# Varying a nanobody against a bacterial YtkA-like protein

The target is a YtkA-like domain-containing protein from bacteria, and the sequence may cover only one domain of it.

Target sequence: MTGGRQPMTRLTAMVTAFAFVFGAGAAGWAAEKTLATQKTKDVVVTLKSEAGQWKQGKNDFALEFTSAKEKQPVDVGKVTLNTSMTMSGMAPMIAGATLKPDKTPGRYVGTIEFPDTGTRQVTVAWDGPAGKGSTKFSVPVR

Starting nanobody: QVQLVESGGGLVQAGGSLRLSCAASGSIFRRNIMGWYRQAPGKQRELVAAISSSGRTNYADSVKGRFTLSRDNAKNTVYLQMNSLKPEDTAVYYCNVPNHPDYWGQGTQVTVSS

Here is the predicted structure of the unmutated complex.
Amino acid sequence: MTGGRQPMTRLTAMVTAFAFVFGAGAAGWAAEKTLATQKTKDVVVTLKSEAGQWKQGKNDFALEFTSAKEKQPVDVGKVTLNTSMTMSGMAPMIAGATLKPDKTPGRYVGTIEFPDTGTRQVTVAWDGPAGKGSTKFSVPVR
Amino acid sequence: QVQLVESGGGLVQAGGSLRLSCAASGSIFRRNIMGWYRQAPGKQRELVAAISSSGRTNYADSVKGRFTLSRDNAKNTVYLQMNSLKPEDTAVYYCNVPNHPDYWGQGTQVTVSS
């Protein structure tokens, strides 16, 4: 290896101890898969899961917010995630997530439980130092 | 393959009762919301009752309080108890999976005479 000119992939700070042959632990190797990415004017919202899908039952997940222009993590303050599944002529089936900030700015970890399969409309909303916003996207529940 | 078999229809006087049954494939039944639809002559098919895999029910306003949907997970069967029947309940009744209604059987005829 001549002079280390090849830039390191910017792995998350959670992959800490390095040799140059990086000892990304088993956790790093089983890293989160992106389930959805939604761009808005000011931020990009990314939904991630280690399981790689949402399924019937309990699901762990992460939400990450980055600036649309600078592409850096953005602290968006308070975040909610709610889901609905609409059936014609009936009240929607609703499930809400429990969320908390993670150590990394702009990252939130949560859980959500689905009693049934089916595609959900997901509404993510935030209210913080950079203002209020919301976005919607669809996620299958398997 | 998905199999959905409706039964229990018939002719009944207004104010009477009927109980419909729907037997379903186990894998479809256990993972999904199950629902009853009806289609009256000249009208579009409508969802009238749905039950989640956990047993939570939802009803169209036109049948709320008169129809009761239940499930028997051991038999992979849902039941629609229809009470206080009215002539406007006359229709062919179908069961299906509301989020993925891929196949429709023959249904079961319910006729309510005045």
């Amino acid at each position: 290896m001549t002079g280390g000119r090849q830039p390191m992939t910017r792995l998350t700070a959670m992959v800490t101890a390095f040799a140059f042959v990086f000892g990304a632990g088993a956790a790093g190797w089983a890293a989160e898969k992106t389930l959805a990415t939604q761009k808005t004017k000011d931020v990009v919202v990314t939904l991630k899961s280690e399981a790689g899908q949402w399924k019937q039952g309990k699901n762990d997940f992460a939400l990450e917010f980055t600036s649309a222009k600078e592409k850096q993590p953005v602290d968006v303050g308070k975040v909610t995630l709610n889901t609905s599944m609409t059936m014609s002529g009936m009240a929607p089936m609703i499930a809400g997530a429990t969320l908390k900030p993670d150590k990394t700015p702009g990252r939130y970890v949560g859980t959500i439980e689905f009693p049934d399969t089916g595609t959900r409309q997901v509404t993510v909303a935030w209210d913080g130092p950079a203002g209020k916003g919301s976005t919607k996207f669809s996620v299958p529940v398997r | 393959q998905v199999q959905l078999v409706e039964s229990g229809g018939g002719l009944v006087q207004a104010g009477g009762s009927l109980r419909l049954s729907c037997a379903a494939s186990g894998s479809i039944f256990r993972r999904n919301i199950m629902g009853w639809y009806r289609q009256a002559p000249g009208k579009q098919r409508e969802l009238v009752a749905a039950i989640s895999s956990s047993g939570r029910t939802n009803y169209a306003d036109s049948v709320k309080g008169r129809f009761t949907l239940s499930r028997d997970n051991a038999k992979n069967t849902v039941y629609l108890q229809m009470n206080s029947l009215k002539p406007e309940d006359t229709a062919v009744y179908y069961c299906n999976v509301p989020n993925h209604p891929d196949y429709w059987g023959q249904g079961t005829q319910v006729t309510v005479s005045s």

The site has two parts. One is a methionine-rich stretch, with Met85 and Met93 in strands and Met87 and Met90 in a loop. The other is a more polar loop from Pro115 to Gly118, with Gln56 and Thr119 nearby. Numbering is sequential along each chain and follows no antibody scheme.

At the start, the nanobody's Ile33, Leu47, Ala50, Asn58 and Pro98 cover the methionines, while its Arg31, Asn32 and Ser53 hydrogen-bond to the polar loop. Each variant is built on the current lead and compared with it. All structures and outcomes here come from computation, with no assay behind them.

## 1. S52Y/S54G

Computed binding goes down. In CDR2, Ser52 only grazes target Met93 and Asp116, and Ser54 only grazes target Pro115. The variant has no reliable pose, so its contacts cannot be read. Tyrosine may crowd the interface, or glycine may loosen the loop. The starting design remains the current lead.

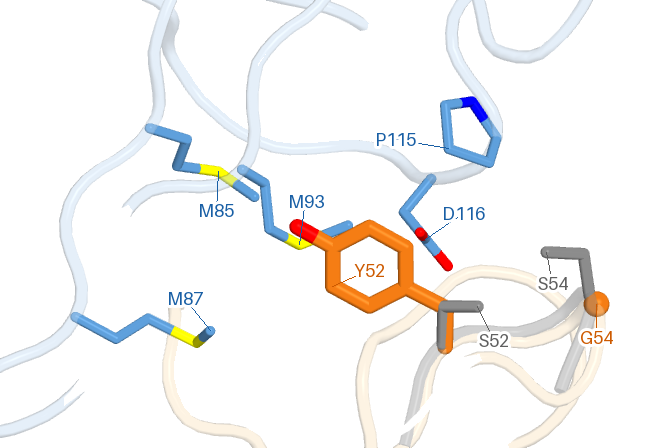
S52Y/S54G laid onto the earlier pose near target Met93, Pro115 and Asp116, with old side chains gray, new ones orange and target residues blue. These views use one predicted model apiece and draw its polar contacts as dashes; the text goes by what most predictions agree on, which may be fewer bonds.

## 2. I33V/S53T

Predicted affinity increases sharply. In CDR2, Thr53 keeps serine's hydrogen bonds to target Asp116 and the Pro115 backbone, and now also packs against Asp116. In CDR1, Val33 gives up isoleucine's contacts with target Met85 and Met87, retains Met93 and Asp116, and adds a backbone hydrogen bond to Asp116. The binder's Ala50 loses touch with target Met90.

A closer fit around Asp116 may outweigh the lost methionine contacts, though neither substitution is tested alone. Both are carried forward.

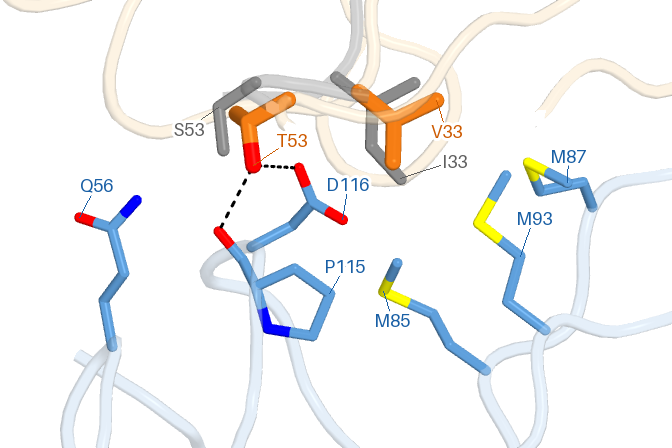
I33V/S53T with target Met85, Met87, Met93, Pro115 and Asp116.

## 3. V33P/N99H/H100N

By the model, this variant is far less likely to bind, and it cannot be docked convincingly. In the current lead, Val33 hydrogen-bonds through its backbone to target Asp116. Proline lacks an amide hydrogen and constrains the chain, so it could disrupt that arrangement. The CDR3 changes may matter too, since Asn99 rests on target Met85, although His100 has no lasting contact. All three are dropped.

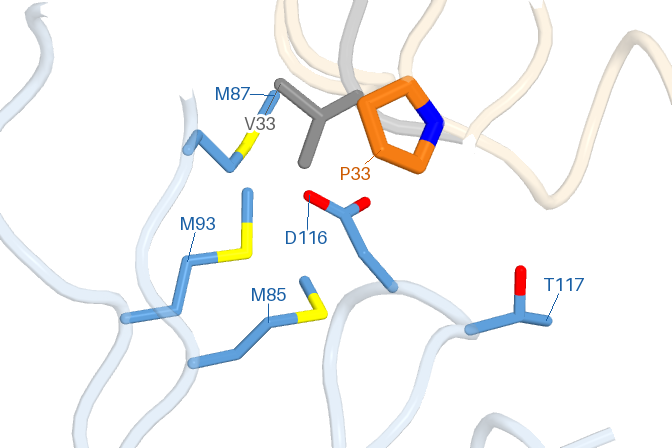
V33P with target Met85, Met87, Met93, Asp116 and Thr117.

## 4. R30S/S52F/T53S

These substitutions are predicted to weaken binding greatly, leaving no trustworthy pose. Arg30 reaches target Gln56 through its backbone, which serine could in principle also do. Ser53 removes the methyl group of a threonine that packs against target Asp116, and Phe52 puts a ring where a small serine meets target Met93. Bulk at 52 is again a suspect, but the causes cannot be separated. The current lead stands.

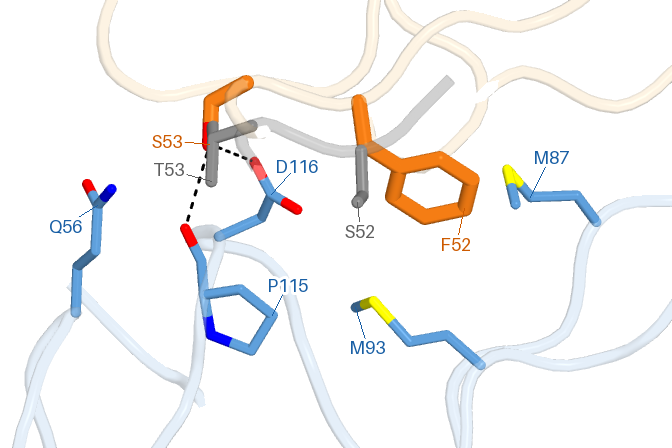
T53S and S52F with target Gln56, Met93, Pro115 and Asp116.

## 5. S52N/S54I/N99Q

Computed binding goes up. Asn52 packs against target Met93 as serine did. Ile54 turns a glancing contact with target Pro115 into real packing, a natural match of two nonpolar side chains, and the binder's Thr53 now leans on Pro115 too. Gln99, one methylene longer than asparagine, keeps target Met85 while reaching Gly118 and hydrogen-bonding to the Thr86 backbone.

Hydrogen bonds from Val33 and Thr53 to target Asp116 are lost, so the wider coverage seems to more than compensate. All three substitutions join the current lead.

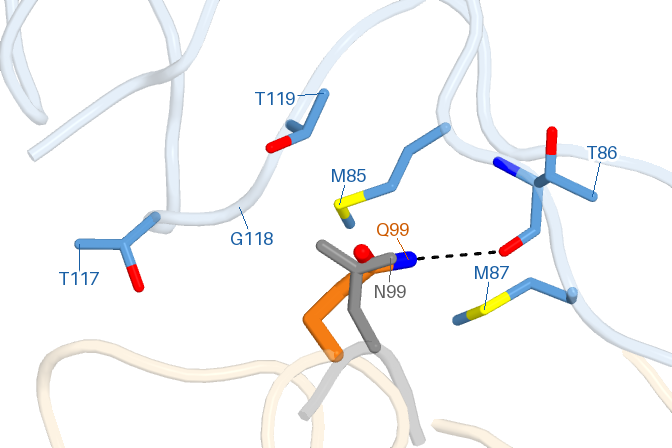
N99Q with target Met85, Thr86, Gly118 and Thr119.

## 6. R31G/Y59F

Predicted affinity falls steeply, and no dependable pose emerges. Arg31 in CDR1 packs against target Thr117 and pairs with it backbone to backbone, whereas Tyr59 merely brushes target Met90. Glycine removes the side chain and frees the main chain, making it the likelier cause, though this is not isolated. Neither substitution is kept.

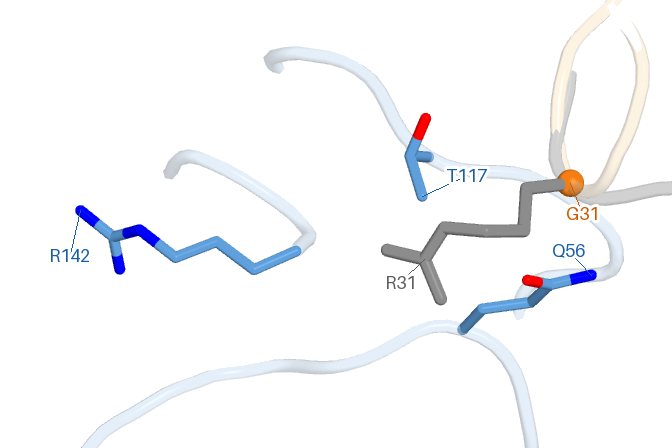
R31G with target Gln56, Thr117 and Arg142.

## 7. M34L

This substitution is predicted to strengthen binding. Neither methionine nor leucine at this CDR1 position holds a contact with the target, so the interface offers no explanation. Residue 34 usually points into a nanobody's core, and leucine might support the neighbouring loop differently. Leu34 is carried forward.

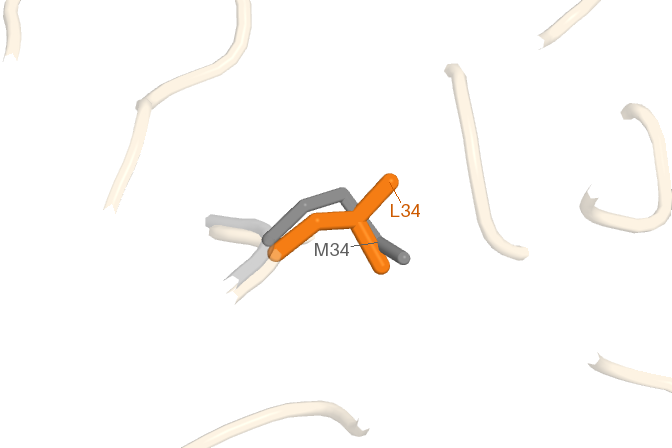
M34L, with no target residue close enough to be drawn.

## 8. R31P/R56E

Computed binding drops a long way. Pro31 preserves the backbone hydrogen bonds to target Thr117 but loses arginine's packing against it. In CDR2, the binder's residue 56 only skims target Met93, whether arginine or glutamate.

The lost packing may matter, as may the charge: removing two arginines and adding a glutamate could be unfavourable near target Asp116. The current lead keeps both arginines.

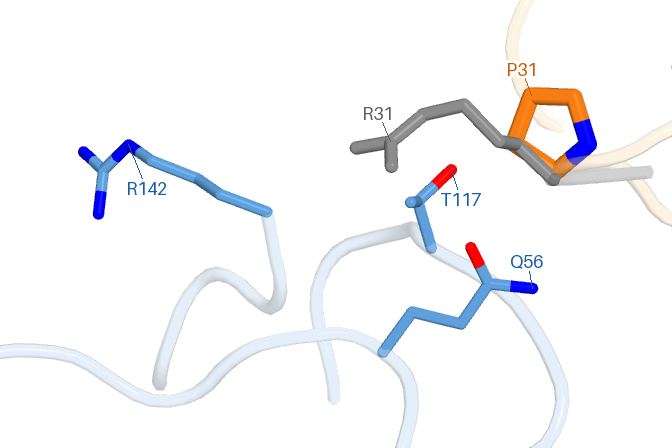
R31P with target Gln56, Thr117 and Arg142.

## 9. V33I/Q99N

The model makes this variant less likely to bind. Val33 by now touches target Met85, Met93 and Asp116, and isoleucine adds Met87. The shorter Asn99 stays on target Met85 but loses Gly118, and its hydrogen bond moves from the Thr86 backbone to that of Thr117. Since position 33 gains contact, the reduced reach at 99 looks the more plausible cost. The pair is set aside.

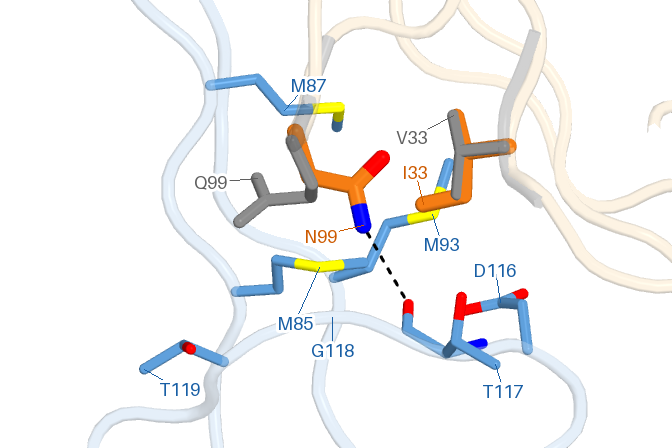
V33I/Q99N with target Met85, Met87, Met93, Thr117 and Gly118.

## 10. V33I/N58R

Predicted affinity increases. Ile33 again adds target Met87. In CDR2, Asn58 already lies against target Met87, Met90 and Met93 and hydrogen-bonds to the Ala91 backbone. Arg58 keeps all of this, packs against Ala91 and adds a hydrogen bond to the Pro92 backbone.

Arginine suits such a loop, because its aliphatic stem can lie along methionines while its tip donates to backbone carbonyls. V33I appears in both this variant and the last, so its partner seems to decide the outcome. Both substitutions enter the current lead.

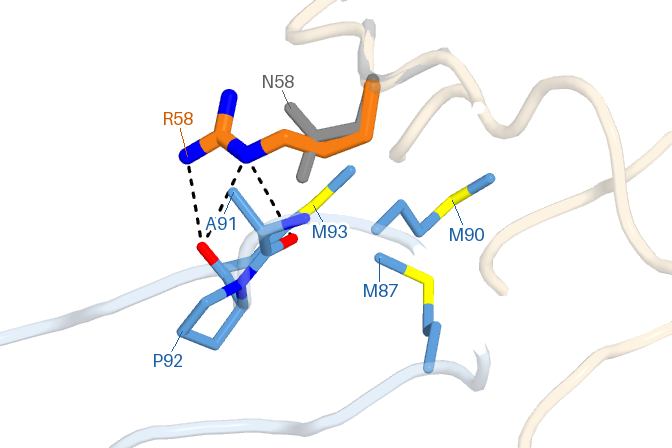
N58R with target Met87, Met90, Ala91, Pro92 and Met93.

## 11. A50E/I51V/R58E

Binding is predicted to weaken severely, and the complex has no credible pose. Ala50 sits against target Met87, where glutamate would probably bury a charge. Glu58 cannot donate the hydrogen bonds that arginine makes to the target's Ala91 and Pro92 backbone. Ile51 hardly reaches target Met93, so the acids are the stronger suspects. None is retained.

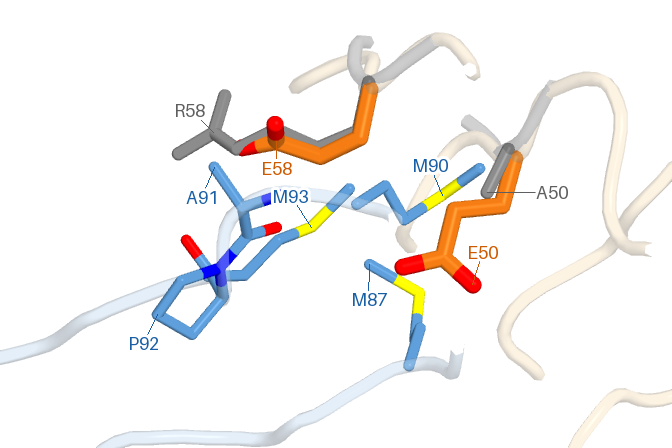
R58E and A50E laid onto the earlier pose, with target Met87, Met90, Ala91, Pro92 and Met93.

## 12. N52W

Computed binding goes down markedly. Asn52 fits against target Met93, while the tryptophan variant finds no settled pose. This single substitution ties the loss to position 52. Aromatic rings often pair well with methionine, but there appears to be too little room here. Asn52 stays.

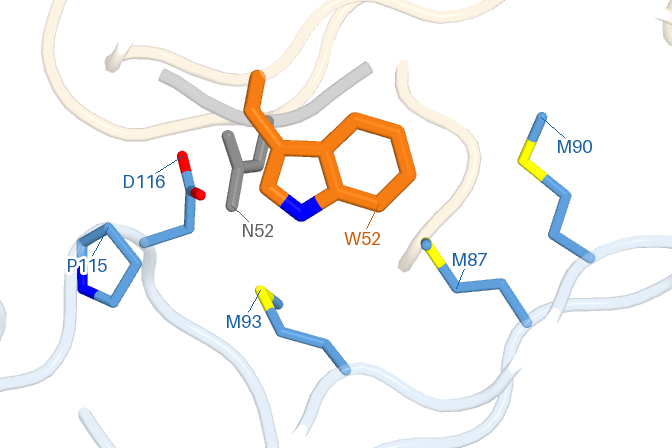
N52W with target Met87, Met90, Met93, Pro115 and Asp116.

## 13. N52F/R58Y/Y59K

Predicted affinity decreases greatly. Phe52 touches target Asp116 as well as Met93, but Tyr58 retains only Met90 from arginine's contacts, and Lys59 loses tyrosine's faint touch on Met90.

The pose shifts. The binder's Tyr37 and Pro98 hydrogen-bond to target Ser88, and Leu47 meets target Gly89, while Arg30 releases target Gln56 and Arg31 loses its packing and backbone pairing with target Thr117. The new contacts seem a poor exchange for the CDR1 anchor and Arg58. The current lead is unchanged.

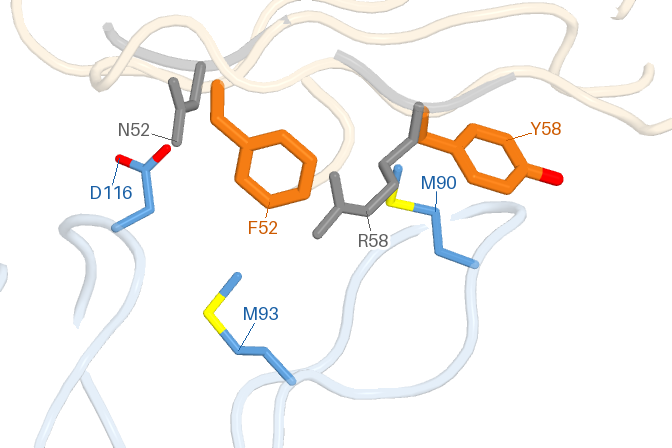
R58Y and N52F, with the old binder laid onto the new pose beside target Met90, Met93 and Asp116.

## 14. I51V/N52Y

This pair is much less likely to bind, by the model. Val51 loses a marginal contact with target Met93, and Tyr52 adds target Met90 to asparagine's Met93. The pose moves in a similar way: the binder's Tyr37, Leu47 and Ala50 gain target Ser88, Gly89 and Met90, respectively, while the same CDR1 contacts disappear.

Arg58 is unedited here, so the shared ring at 52 is the likely cause of both shifts. Neither substitution is adopted.

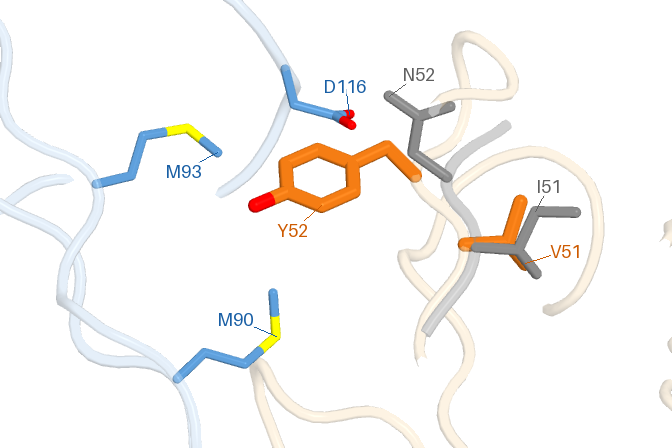
N52Y and I51V, with the old binder laid onto the new pose beside target Met90, Met93 and Asp116.

## 15. A50L

Computed binding falls substantially. Alanine touches only target Met87, whereas leucine also reaches Met90 and Met93, and the binder's Thr53 regains a backbone hydrogen bond to target Asp116. However, Leu47 and Arg58 both lose their hold on target Met87. The larger side chain appears to displace its neighbours from that methionine, so more contact at one position can mean a poorer overall fit. Ala50 stays.

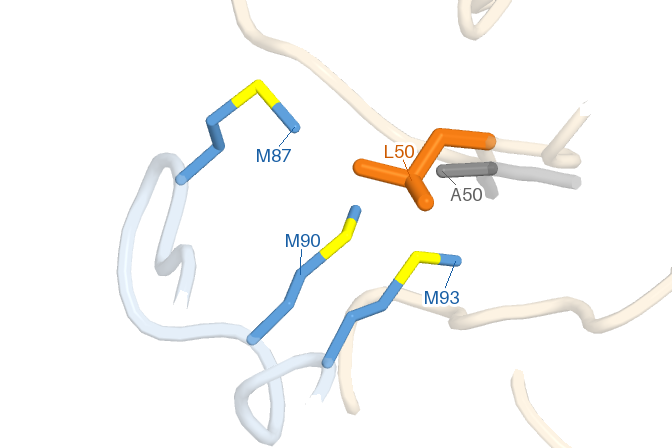
A50L with target Met87, Met90 and Met93.

## 16. T53D/Y59H

A large loss of affinity is predicted, with no convincing pose. Thr53 hydrogen-bonds to the target's Pro115 backbone and packs against Pro115 and Asp116. Aspartate lacks the hydroxyl donor and would set one negative charge beside another. Tyr59 has only a passing contact with target Met90, so T53D is the more probable cause. Both are discarded.

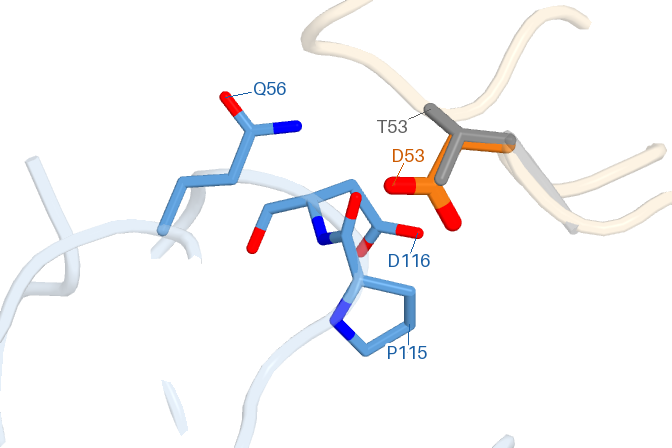
T53D laid onto the earlier pose, with target Gln56, Pro115 and Asp116.

## The final design

The best design is variant 10, with far higher predicted affinity than the start and a confidently modelled interface. It carries M34L/S52N/S53T/S54I/N58R/N99Q, and position 33 has returned to isoleucine. In this model, Gln99 hydrogen-bonds to the backbone of target Thr119.

Final nanobody: QVQLVESGGGLVQAGGSLRLSCAASGSIFRRNILGWYRQAPGKQRELVAAINTIGRTRYADSVKGRFTLSRDNAKNTVYLQMNSLKPEDTAVYYCNVPQHPDYWGQGTQVTVSS

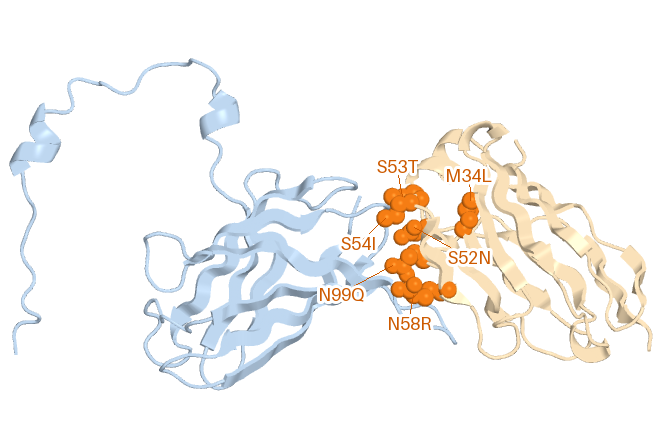
The whole final complex, with the target pale blue, the binder pale orange and side chains that differ from the start as orange spheres.

## What this target wants from a binder

Over the target's methionines, the predictions favor closely fitted aliphatic packing: isoleucine or valine at binder position 33, Leu47, Pro98 and a small Ala50. Position 52 should also stay compact, as serine or asparagine. At the edges, they favor longer polar side chains that both pack and hydrogen-bond to the target's backbone, namely Arg58 and Gln99.

At the target's polar loop, the favored arrangement has the binder's Arg31 and Asn32 holding Thr117, Thr53 against Pro115 and Asp116, and Ile54 on Pro115. Leu34 helps without touching the target.

The predictions disfavor aromatic rings at 52 and leucine at 50. With less certainty, because these came alongside other substitutions, they also disfavor acids at 50, 53 and 58, glycine or proline at 31, and proline at 33. The best computed fits hold the methionine loop and the Thr117 anchor together.